# Shaping a nanobody against an iron-molybdenum cofactor biosynthesis domain

The target is a bacterial protein containing a dinitrogenase iron-molybdenum cofactor biosynthesis domain, and the sequence used here may be just one domain of it.

Target sequence: MPATLLIPLYRDEVAPRFDLAGEVLLVTLDAEGTETERSSVVLAHASSEDICRMALEEKVRTVICSGIDEEFWQYLRWKRIEVIDNVIGPVEEALRRHAAGMLRSGDILFHREGA

Starting nanobody (VHH) sequence: DVQLVESGGGLVQPGGSLRLSCAASGRISSSYSLGWFRQAPGKEREFIGAINLSRDWIYYALSEKGRFTISRDNSKNTLYLQMNSLRPEDTAVYYCAAKRDPRIPLGDYDYWGQGTLVTVSS

Modelled complex:
């Protein structure tokens, strides 16, 4: 099934704080998990409430974020939106791991891989 | 009915800047999205970005990230496209468009302006 991901942004990284993100990335995946579309969305002001509202209005299936207050984490889960939280690092690496089914809450993506 | 009129197109050198305007009039409500598209000769129409009027969320196609900025003037029903660091491949007719569904920035837009030509050439 097609799915939309939402990722709060800070430059090229997953935003450290959900409530301070003024920009998000929306990524649409096809039924095979291949990215078909992405949009950068600038909010009028940083707001956890607006990000959650956007997640509902854009029918987001999964939020990938870093720090998020429990109130909003629970709200998204109650609305049946998957939350992969406490992810630290580049957005492109988070997307790559998610596409491989390997992204987990708490992942730190800055490590160098040994060969 | 919604009427959209673009202006501000013209000839500009590579690396230059232009600001396009779209004057919107008629039966526009906060449930609309207003957007910018472009079409180069022989190419498909390309989405640039859009603003959701009820939320003031601004969507950008990834390919235009950082060079183009969308804004609006609340008092004048005017949508703007600021284009910087222009390149010859930005040469196209630029269109303003409006749609009634604010949740889908792409797809079928209901109203279209006649377009304004931007030419980027030495």
């Amino acid at each position: 099934m097609p799915a939309t991901l939402l990722i709060p942004l800070y430059r090229d990284e997953v935003a450290p704080r959900f409530d301070l993100a003024g920009e998000v990335l929306l990524v649409t995946l096809d039924a095979e998990g291949t990215e078909t579309e992405r949009s950068s969305v600038v909010l009028a002001h940083a707001s956890s409430e607006d990000i959650c509202r956007m997640a509902l209005e854009e029918k987001v299936r999964t939020v990938i974020c870093s720090g998020i207050d429990e109130e909003f984490w629970q709200y998204l889960r109650w609305k049946r939106i998957e939350v992969i939280d406490n992810v630290i690092g580049p957005v492109e690496e988070a997307l790559r791991r998610h596409a491989a089914g390997m992204l987990r809450s708490g992942d730190i993506l800055f490590h160098r891989e040994g060969a | 009915d919604v009427q959209l009129v673009e202006s501000g197109g013209g000839l500009v050198q590579p690396g230059g800047s232009l600001r396009l305007s779209c004057a919107a009039s008629g039966r526009i409500s906060s449930s609309y999205s207003l957007g910018w598209f472009r079409q180069a000769p022989g190419k498909e129409r390309e989405f640039i970005g859009a603003i959701n009027l009820s939320r003031d969320w601004i969507y950008y196609a990834l390919s235009e990230k950082g060079r183009f900025t969308i804004s609006r003037d609340n008092s004048k029903n005017t949508l703007y496209l600021q284009m910087n660091s222009l390149r010859p491949e930005d040469t196209a007719v630029y269109y303003c468009a409006a749609k009634r569904d604010p949740r889908i920035p792409l797809g079928d837009y209901d109203y279209w302006g006649q377009g304004t030509l931007v030419t980027v050439s030495s």

Residues are numbered sequentially along each chain, without an antibody numbering scheme. The site on the target combines β-strands, including the stretch from Glu37 to Val42, with a helical surface where Met54 lies among the charged Asp50, Arg53, Glu57 and Glu58. The nanobody meets it with the loops CDR2 and CDR3 and the framework that follows CDR2.

Every structure and every effect on binding described here is computed rather than measured. Each mutant is made from the best design so far and compared with it, and its edits are carried forward only if it improves on that design.

## CDR2 and CDR3 beside the target helix

The first mutant combines two CDR2 edits, W57H+Y59M, and its predicted interface is far less stable. In the starting design, binder Trp57 lies against target Leu43, Arg53, Met54 and Glu57, while binder Tyr59 rests on target Val41 and Glu58 and hydrogen bonds to the latter. The mutant cannot be placed reliably on the target. Replacing two large aromatic side chains probably removes much of the packing, but the loss cannot be divided between the edits.

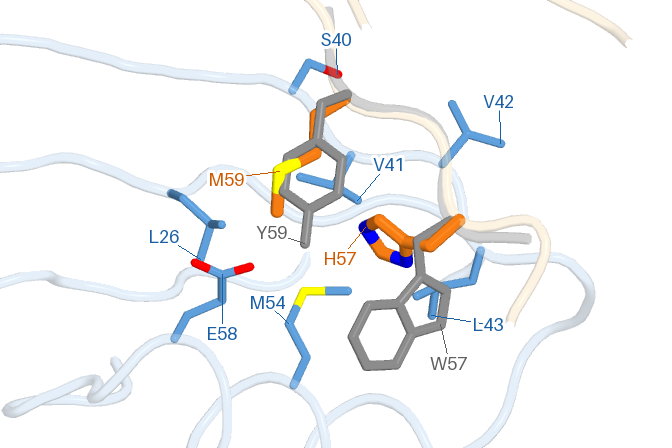
W57H+Y59M laid onto the earlier pose, with old side chains in gray, new ones in orange, and target residues including Val41, Leu43, Met54 and Glu58 in blue. Here and below, any dashes link polar atoms that lie close in one sampled model; the text goes by what most predictions agree on, which may be fewer bonds.

For P105S, in CDR3, the predicted outcome is a loss of affinity. The proline has no consistent contact with the target, and the serine only grazes target Glu58. Elsewhere, binder Trp57 loses its packing against target Glu57. Proline restricts the backbone, so its removal may alter how the nanobody sits.

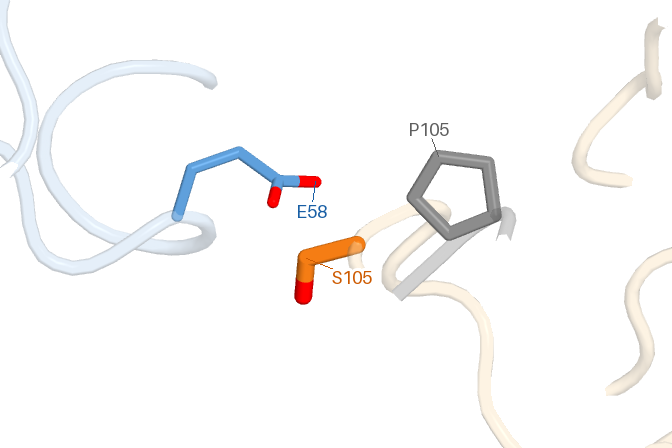
P105S near target Glu58, with the old binder laid onto the new pose.

With Y59L, in CDR2, modelled engagement of the target wanes. Leucine is hydrophobic, but it has neither the ring that covers target Val41 nor the hydroxyl that bonds to target Glu58. No dependable pose emerges to show which matters more.

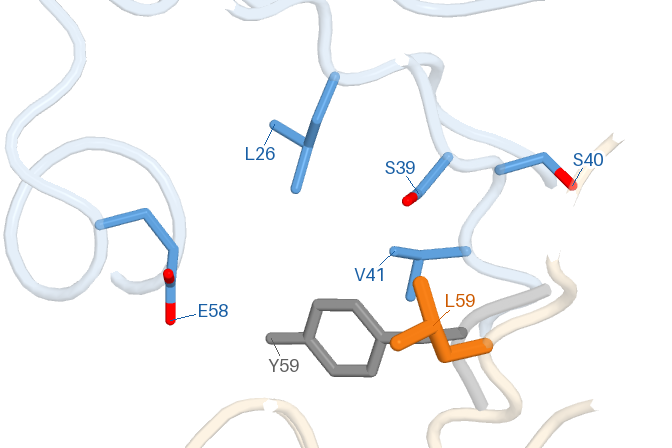
Y59L with target Leu26, Ser39, Ser40, Val41 and Glu58.

Against the best design so far, the Y59F mutant is expected to bind more weakly. Phenylalanine keeps the ring and lacks only the hydroxyl, yet its placement is also uncertain. This suggests that the hydrogen bond to target Glu58 contributes something that packing alone does not supply.

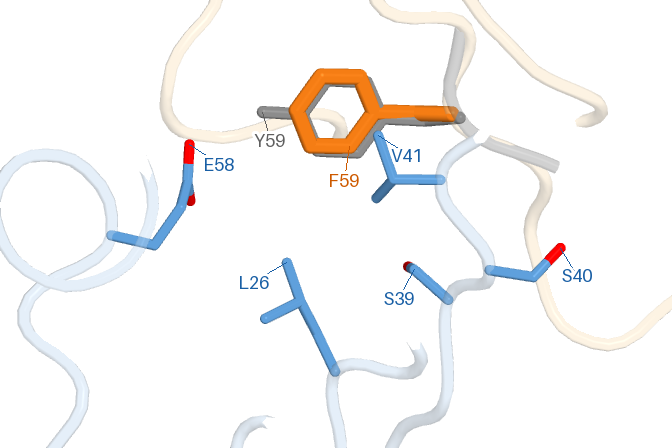
Y59F among target Leu26, Ser39, Ser40, Val41 and Glu58.

After R55D, in CDR2, the computed interface is far less stable. Binder Arg55 forms a salt bridge with target Glu57 and lies against target Arg53, despite their shared positive charge. Aspartate might seem a good partner for that arginine, but the mutant finds no convincing pose. Its side chain is probably too short to pack well and is repelled by the glutamate.

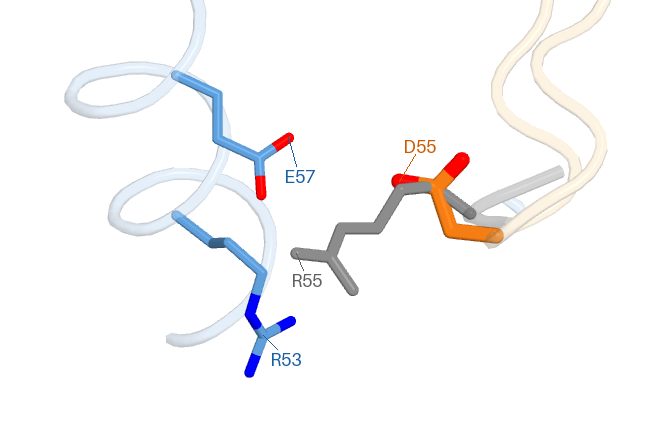
R55D laid onto the earlier pose, beside target Arg53 and Glu57.

## The strand pairing and its neighbours

The CDR2 edit I58K brings a predicted loss of affinity. Both isoleucine and lysine make a main-chain hydrogen bond to the backbone of target Val42, but in the mutant the adjacent binder Trp57 no longer rests on target Glu57. Isoleucine is β-branched and favors an extended backbone, so it may hold its neighbours in position better.

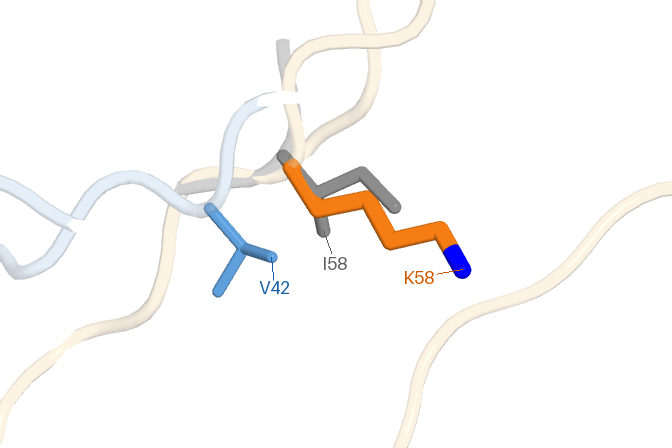
I58K beside target Val42.

Modelled engagement falls sharply with W57R, in CDR2. Tryptophan spreads its indole over target Leu43 and Met54 and against target Arg53 and Glu57, whereas the arginine mutant has no trustworthy pose. A flexible, charged chain is probably a poor cover for this partly hydrophobic patch.

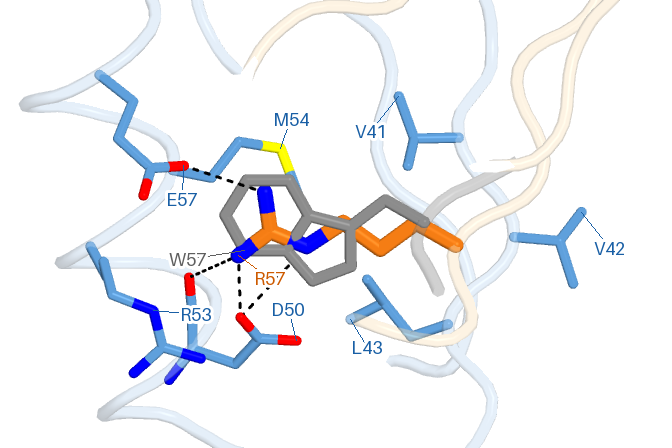
W57R with target residues including Leu43, Asp50, Arg53, Met54 and Glu57.

## Along CDR3

The L106I mutant and the best design so far are predicted to bind about equally. Binder Leu106 touches target Glu37, while isoleucine makes no lasting contact. That packing therefore seems to count for little, and leucine stays.

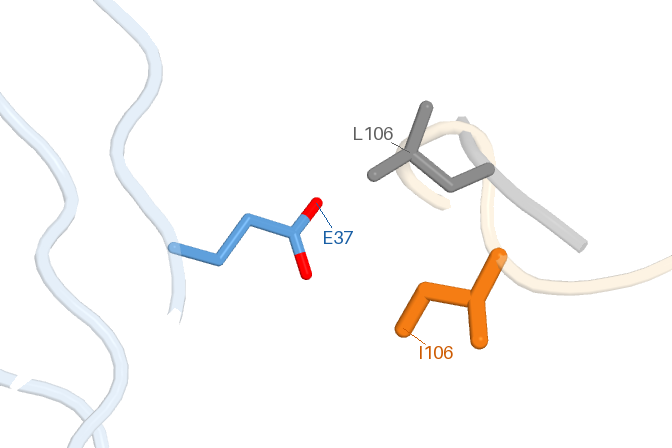
L106I near target Glu37.

After K99G, near the start of CDR3, the predicted interface is more stable. Neither lysine nor glycine is in regular contact with the target, so the effect appears indirect. Binder Arg103 now lies against target Leu26 and hydrogen bonds to target Thr28, although binder Asp101 also comes close to the like-charged target Glu58. Glycine may give the loop the freedom to settle differently. K99G is carried forward.

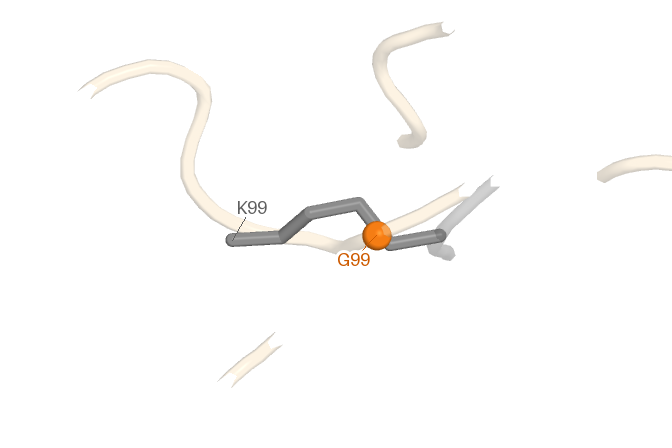
K99G, with no target residue close enough to be drawn.

## CDR2 across strand and helix

For I58Y, the predicted outcome is reduced affinity. The backbone hydrogen bond to target Val42 survives, so the contacts do not explain the loss. Like lysine, however, tyrosine lacks the β-branch of isoleucine, which hints that side-chain shape matters here.

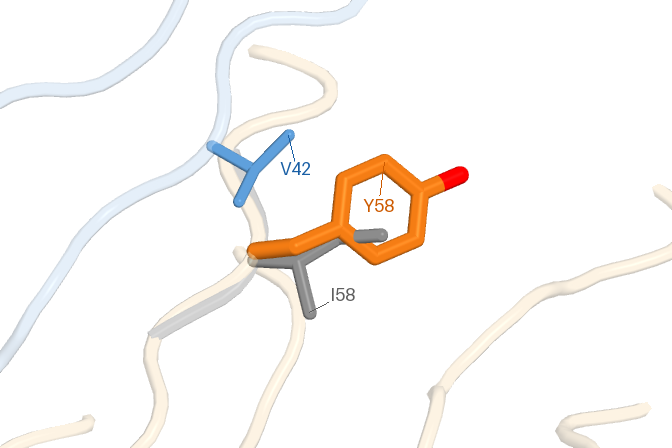
I58Y next to target Val42.

With D56L+W57V, computed engagement weakens greatly. Binder Asp56 only brushes target Val42 and Ala44, while binder Trp57 by now reaches target Asp50 as well as its earlier partners. The mutant has no well-defined pose. Valine is much too small to replace an indole, and the result agrees with W57R, but D56L may share the responsibility.

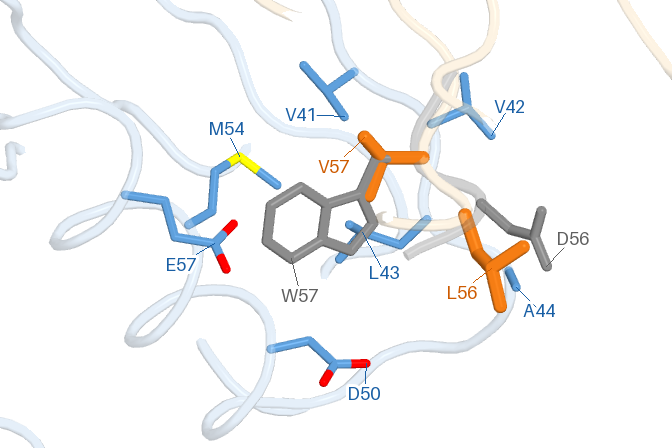
D56L+W57V with target residues including Val42, Leu43, Ala44, Asp50 and Met54.

The R55Y+P105S mutant, altered in both CDR2 and CDR3, is predicted to bind more tightly than the best design so far. Binder Tyr55 lies against target Arg53 and Glu57, giving up the salt bridge but also removing the repulsion between arginines. Binder position 105 has no persistent contact before or after. A neutral ring plausibly suits a spot flanked by opposite charges, and P105S alone was unfavorable in the starting design. However, K99G has since changed CDR3 and R55Y is not tested alone, so the gain belongs to the pair. Both edits are carried forward.

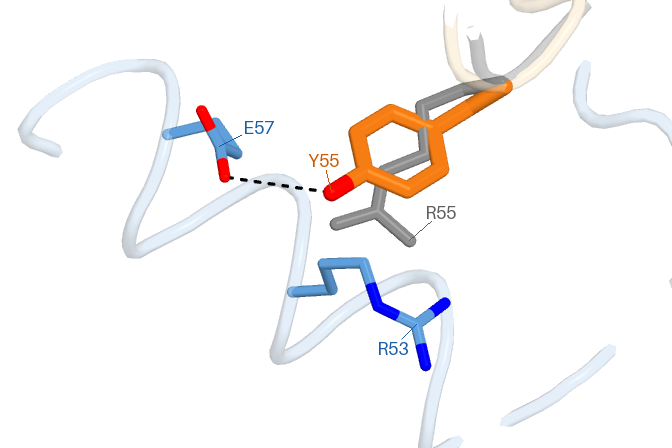
R55Y with target Arg53 and Glu57.

The modelled interface after Y59N is far less stable. Binder Tyr59 at this stage lies against target Leu26, Val41 and Glu58 and keeps its hydrogen bond to the glutamate. Asparagine still touches target Val41 and bonds to target Ser39, but reaches neither Leu26 nor Glu58. The new hydrogen bond apparently cannot make up for the shorter reach.

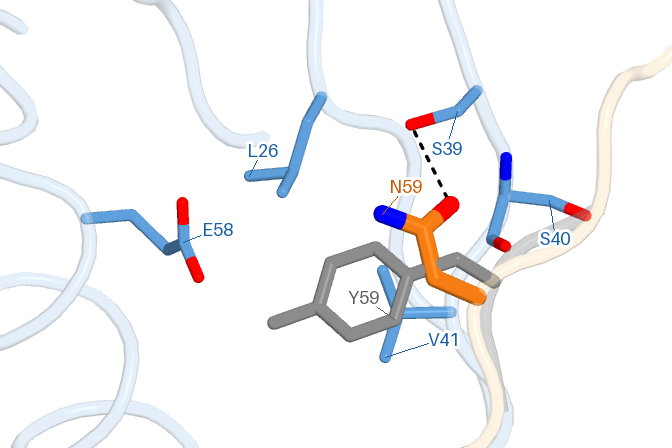
Y59N with target Leu26, Ser39, Ser40, Val41 and Glu58.

For I58V, the prediction is essentially no change in affinity. The backbone bond to target Val42 persists, as it does with lysine and tyrosine. Of these replacements only valine is compact and β-branched, which supports the idea that this position shapes the strand. Isoleucine is retained.

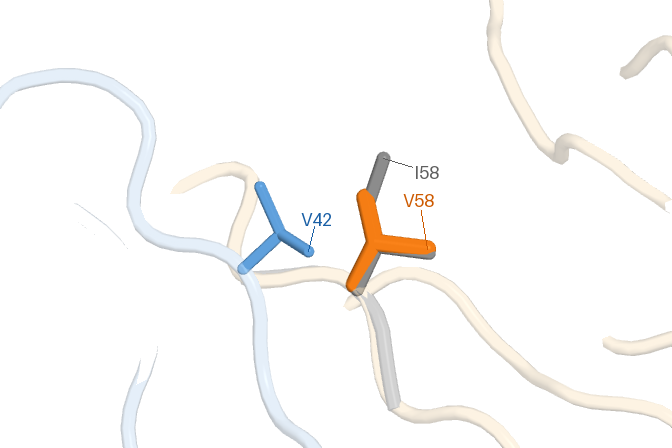
I58V beside target Val42.

Predicted engagement declines with Y59K. Lysine lies along target Ser39 and Val41 and forms a salt bridge with target Glu58, but misses tyrosine's contact with target Leu26. Binder Trp57 picks up packing against target Asp50, and binder Asp101 moves away from target Glu58. Against this, binder Tyr55 loses target Glu57 and binder Arg103 loses its bond to target Thr28. A complementary charge seems an incomplete substitute for a rigid ring tipped with a hydroxyl.

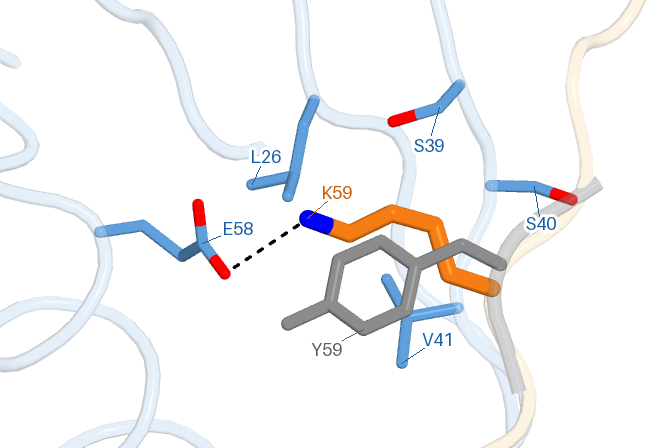
Y59K among target Leu26, Ser39, Ser40, Val41 and Glu58.

Compared with the best design so far, I58W+Y59V is expected to bind far more weakly. Its pose is too uncertain to show whether the backbone bond to target Val42 survives. Tryptophan removes the β-branch at binder position 58, and valine lacks the ring and hydroxyl that meet target Leu26 and Glu58. Either edit, or both, could account for the loss.

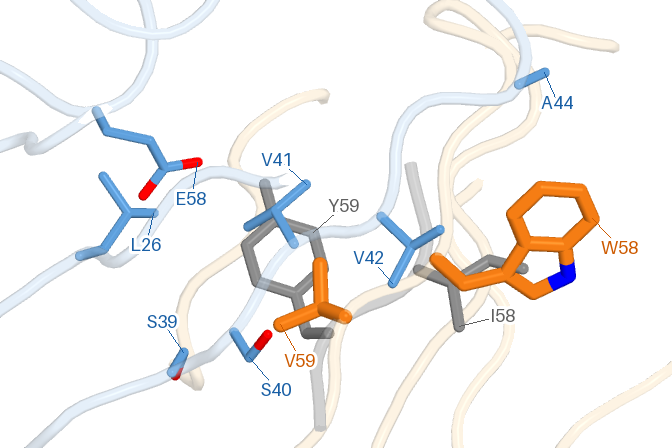
I58W+Y59V with target residues including Leu26, Val41, Val42 and Glu58.

## CDR1

After S33A, the computed interface is about as stable as before. Neither serine nor alanine holds a contact with the target, so the hydroxyl appears dispensable for binding. The edit is not carried forward.

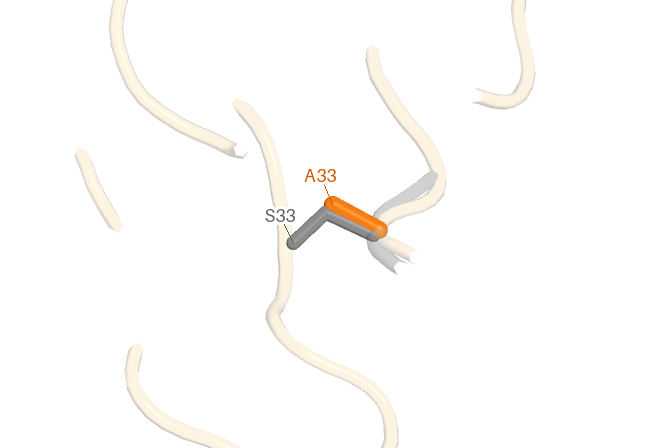
S33A, with no target residue near enough to be shown.

## Around the glutamates of the helix

The predicted outcome of Y55D, in CDR2, is a large loss of affinity. Tyrosine's packing against target Arg53 and Glu57 gives way to a negative charge beside that glutamate. Binder Trp57 gains target Asp50 but loses target Glu57, binder Tyr59 stops resting on target Glu58, and binder Asp101 is no longer near it. Together with R55D, this suggests that a short acidic side chain here unsettles contacts along the helix.

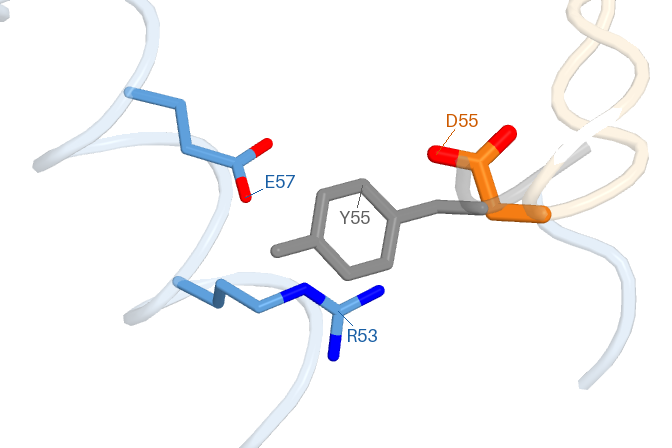
Y55D beside target Arg53 and Glu57.

With D101T, in CDR3, modelled engagement strengthens. Binder Asp101 sits near the negative charge of target Glu58, whereas threonine is neutral and makes no regular contact. Binder Arg103 gains a hydrogen bond to the backbone of target Glu58, the backbone of binder Ser105 bonds to target Glu37, and binder Tyr59 adds packing against target Ser39. Relieving the repulsion probably lets CDR3 settle against this acidic surface. The edit is kept.

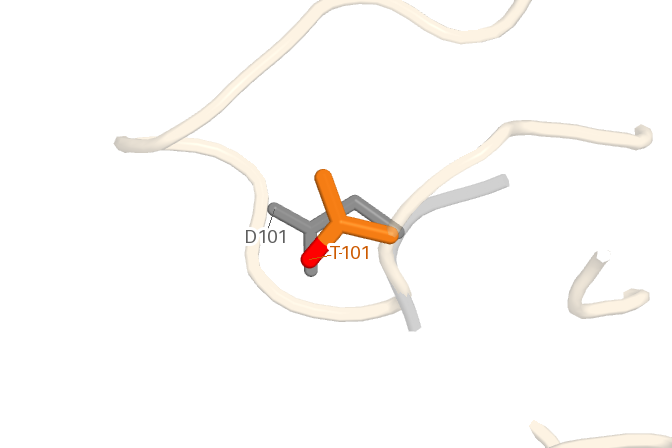
D101T, with no target residue close enough to be drawn.

## The whole interface

The best design overall carries R55Y+K99G+D101T+P105S. Its predicted binding is far better than that of the starting design, and its interface is modelled with confidence.

Final sequence: DVQLVESGGGLVQPGGSLRLSCAASGRISSSYSLGWFRQAPGKEREFIGAINLSYDWIYYALSEKGRFTISRDNSKNTLYLQMNSLRPEDTAVYYCAAGRTPRISLGDYDYWGQGTLVTVSS

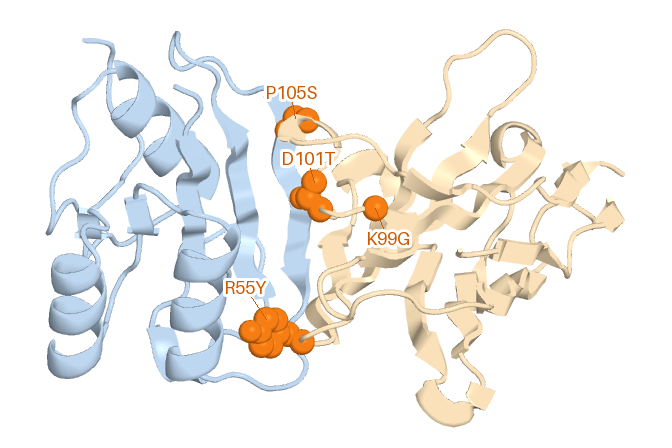
The final complex, with the target in pale blue, the binder in pale orange, and side chains that differ from the start as orange spheres.

Against this target, the predictions favor a CDR2 that presents aromatic side chains able to donate hydrogen bonds. Binder Tyr55 lies against target Arg53 and bonds to target Glu57. Binder Trp57 covers target Leu43 and Met54 and bonds to target Asp50. Binder Tyr59 reaches from target Leu26, Ser39 and Val41 to a hydrogen bond with target Glu58, and no replacement tried matches it.

The favored arrangement also pairs backbones, with binder Ile58 opposite target Val42 and binder Tyr60 opposite target Ser40. Position 58 does best with a β-branched isoleucine or valine. In the binder framework, Leu62 rests on target Arg38 and Ser40, and Lys65 forms a salt bridge with target Glu23, although no mutant tests these contacts.

In CDR3, the predictions favor glycine at 99 and a neutral threonine at 101, both apparently acting through the rest of the loop. There, binder Arg103 meets target Thr4, Thr28 and Glu58, while binder Ile104 and Ser105 hydrogen bond to target Glu37. The predictions argue against aspartate at binder positions 55 and 101, near the helix glutamates, against long or bulky side chains at 58, and against giving up Trp57 or either the ring or the hydroxyl of Tyr59.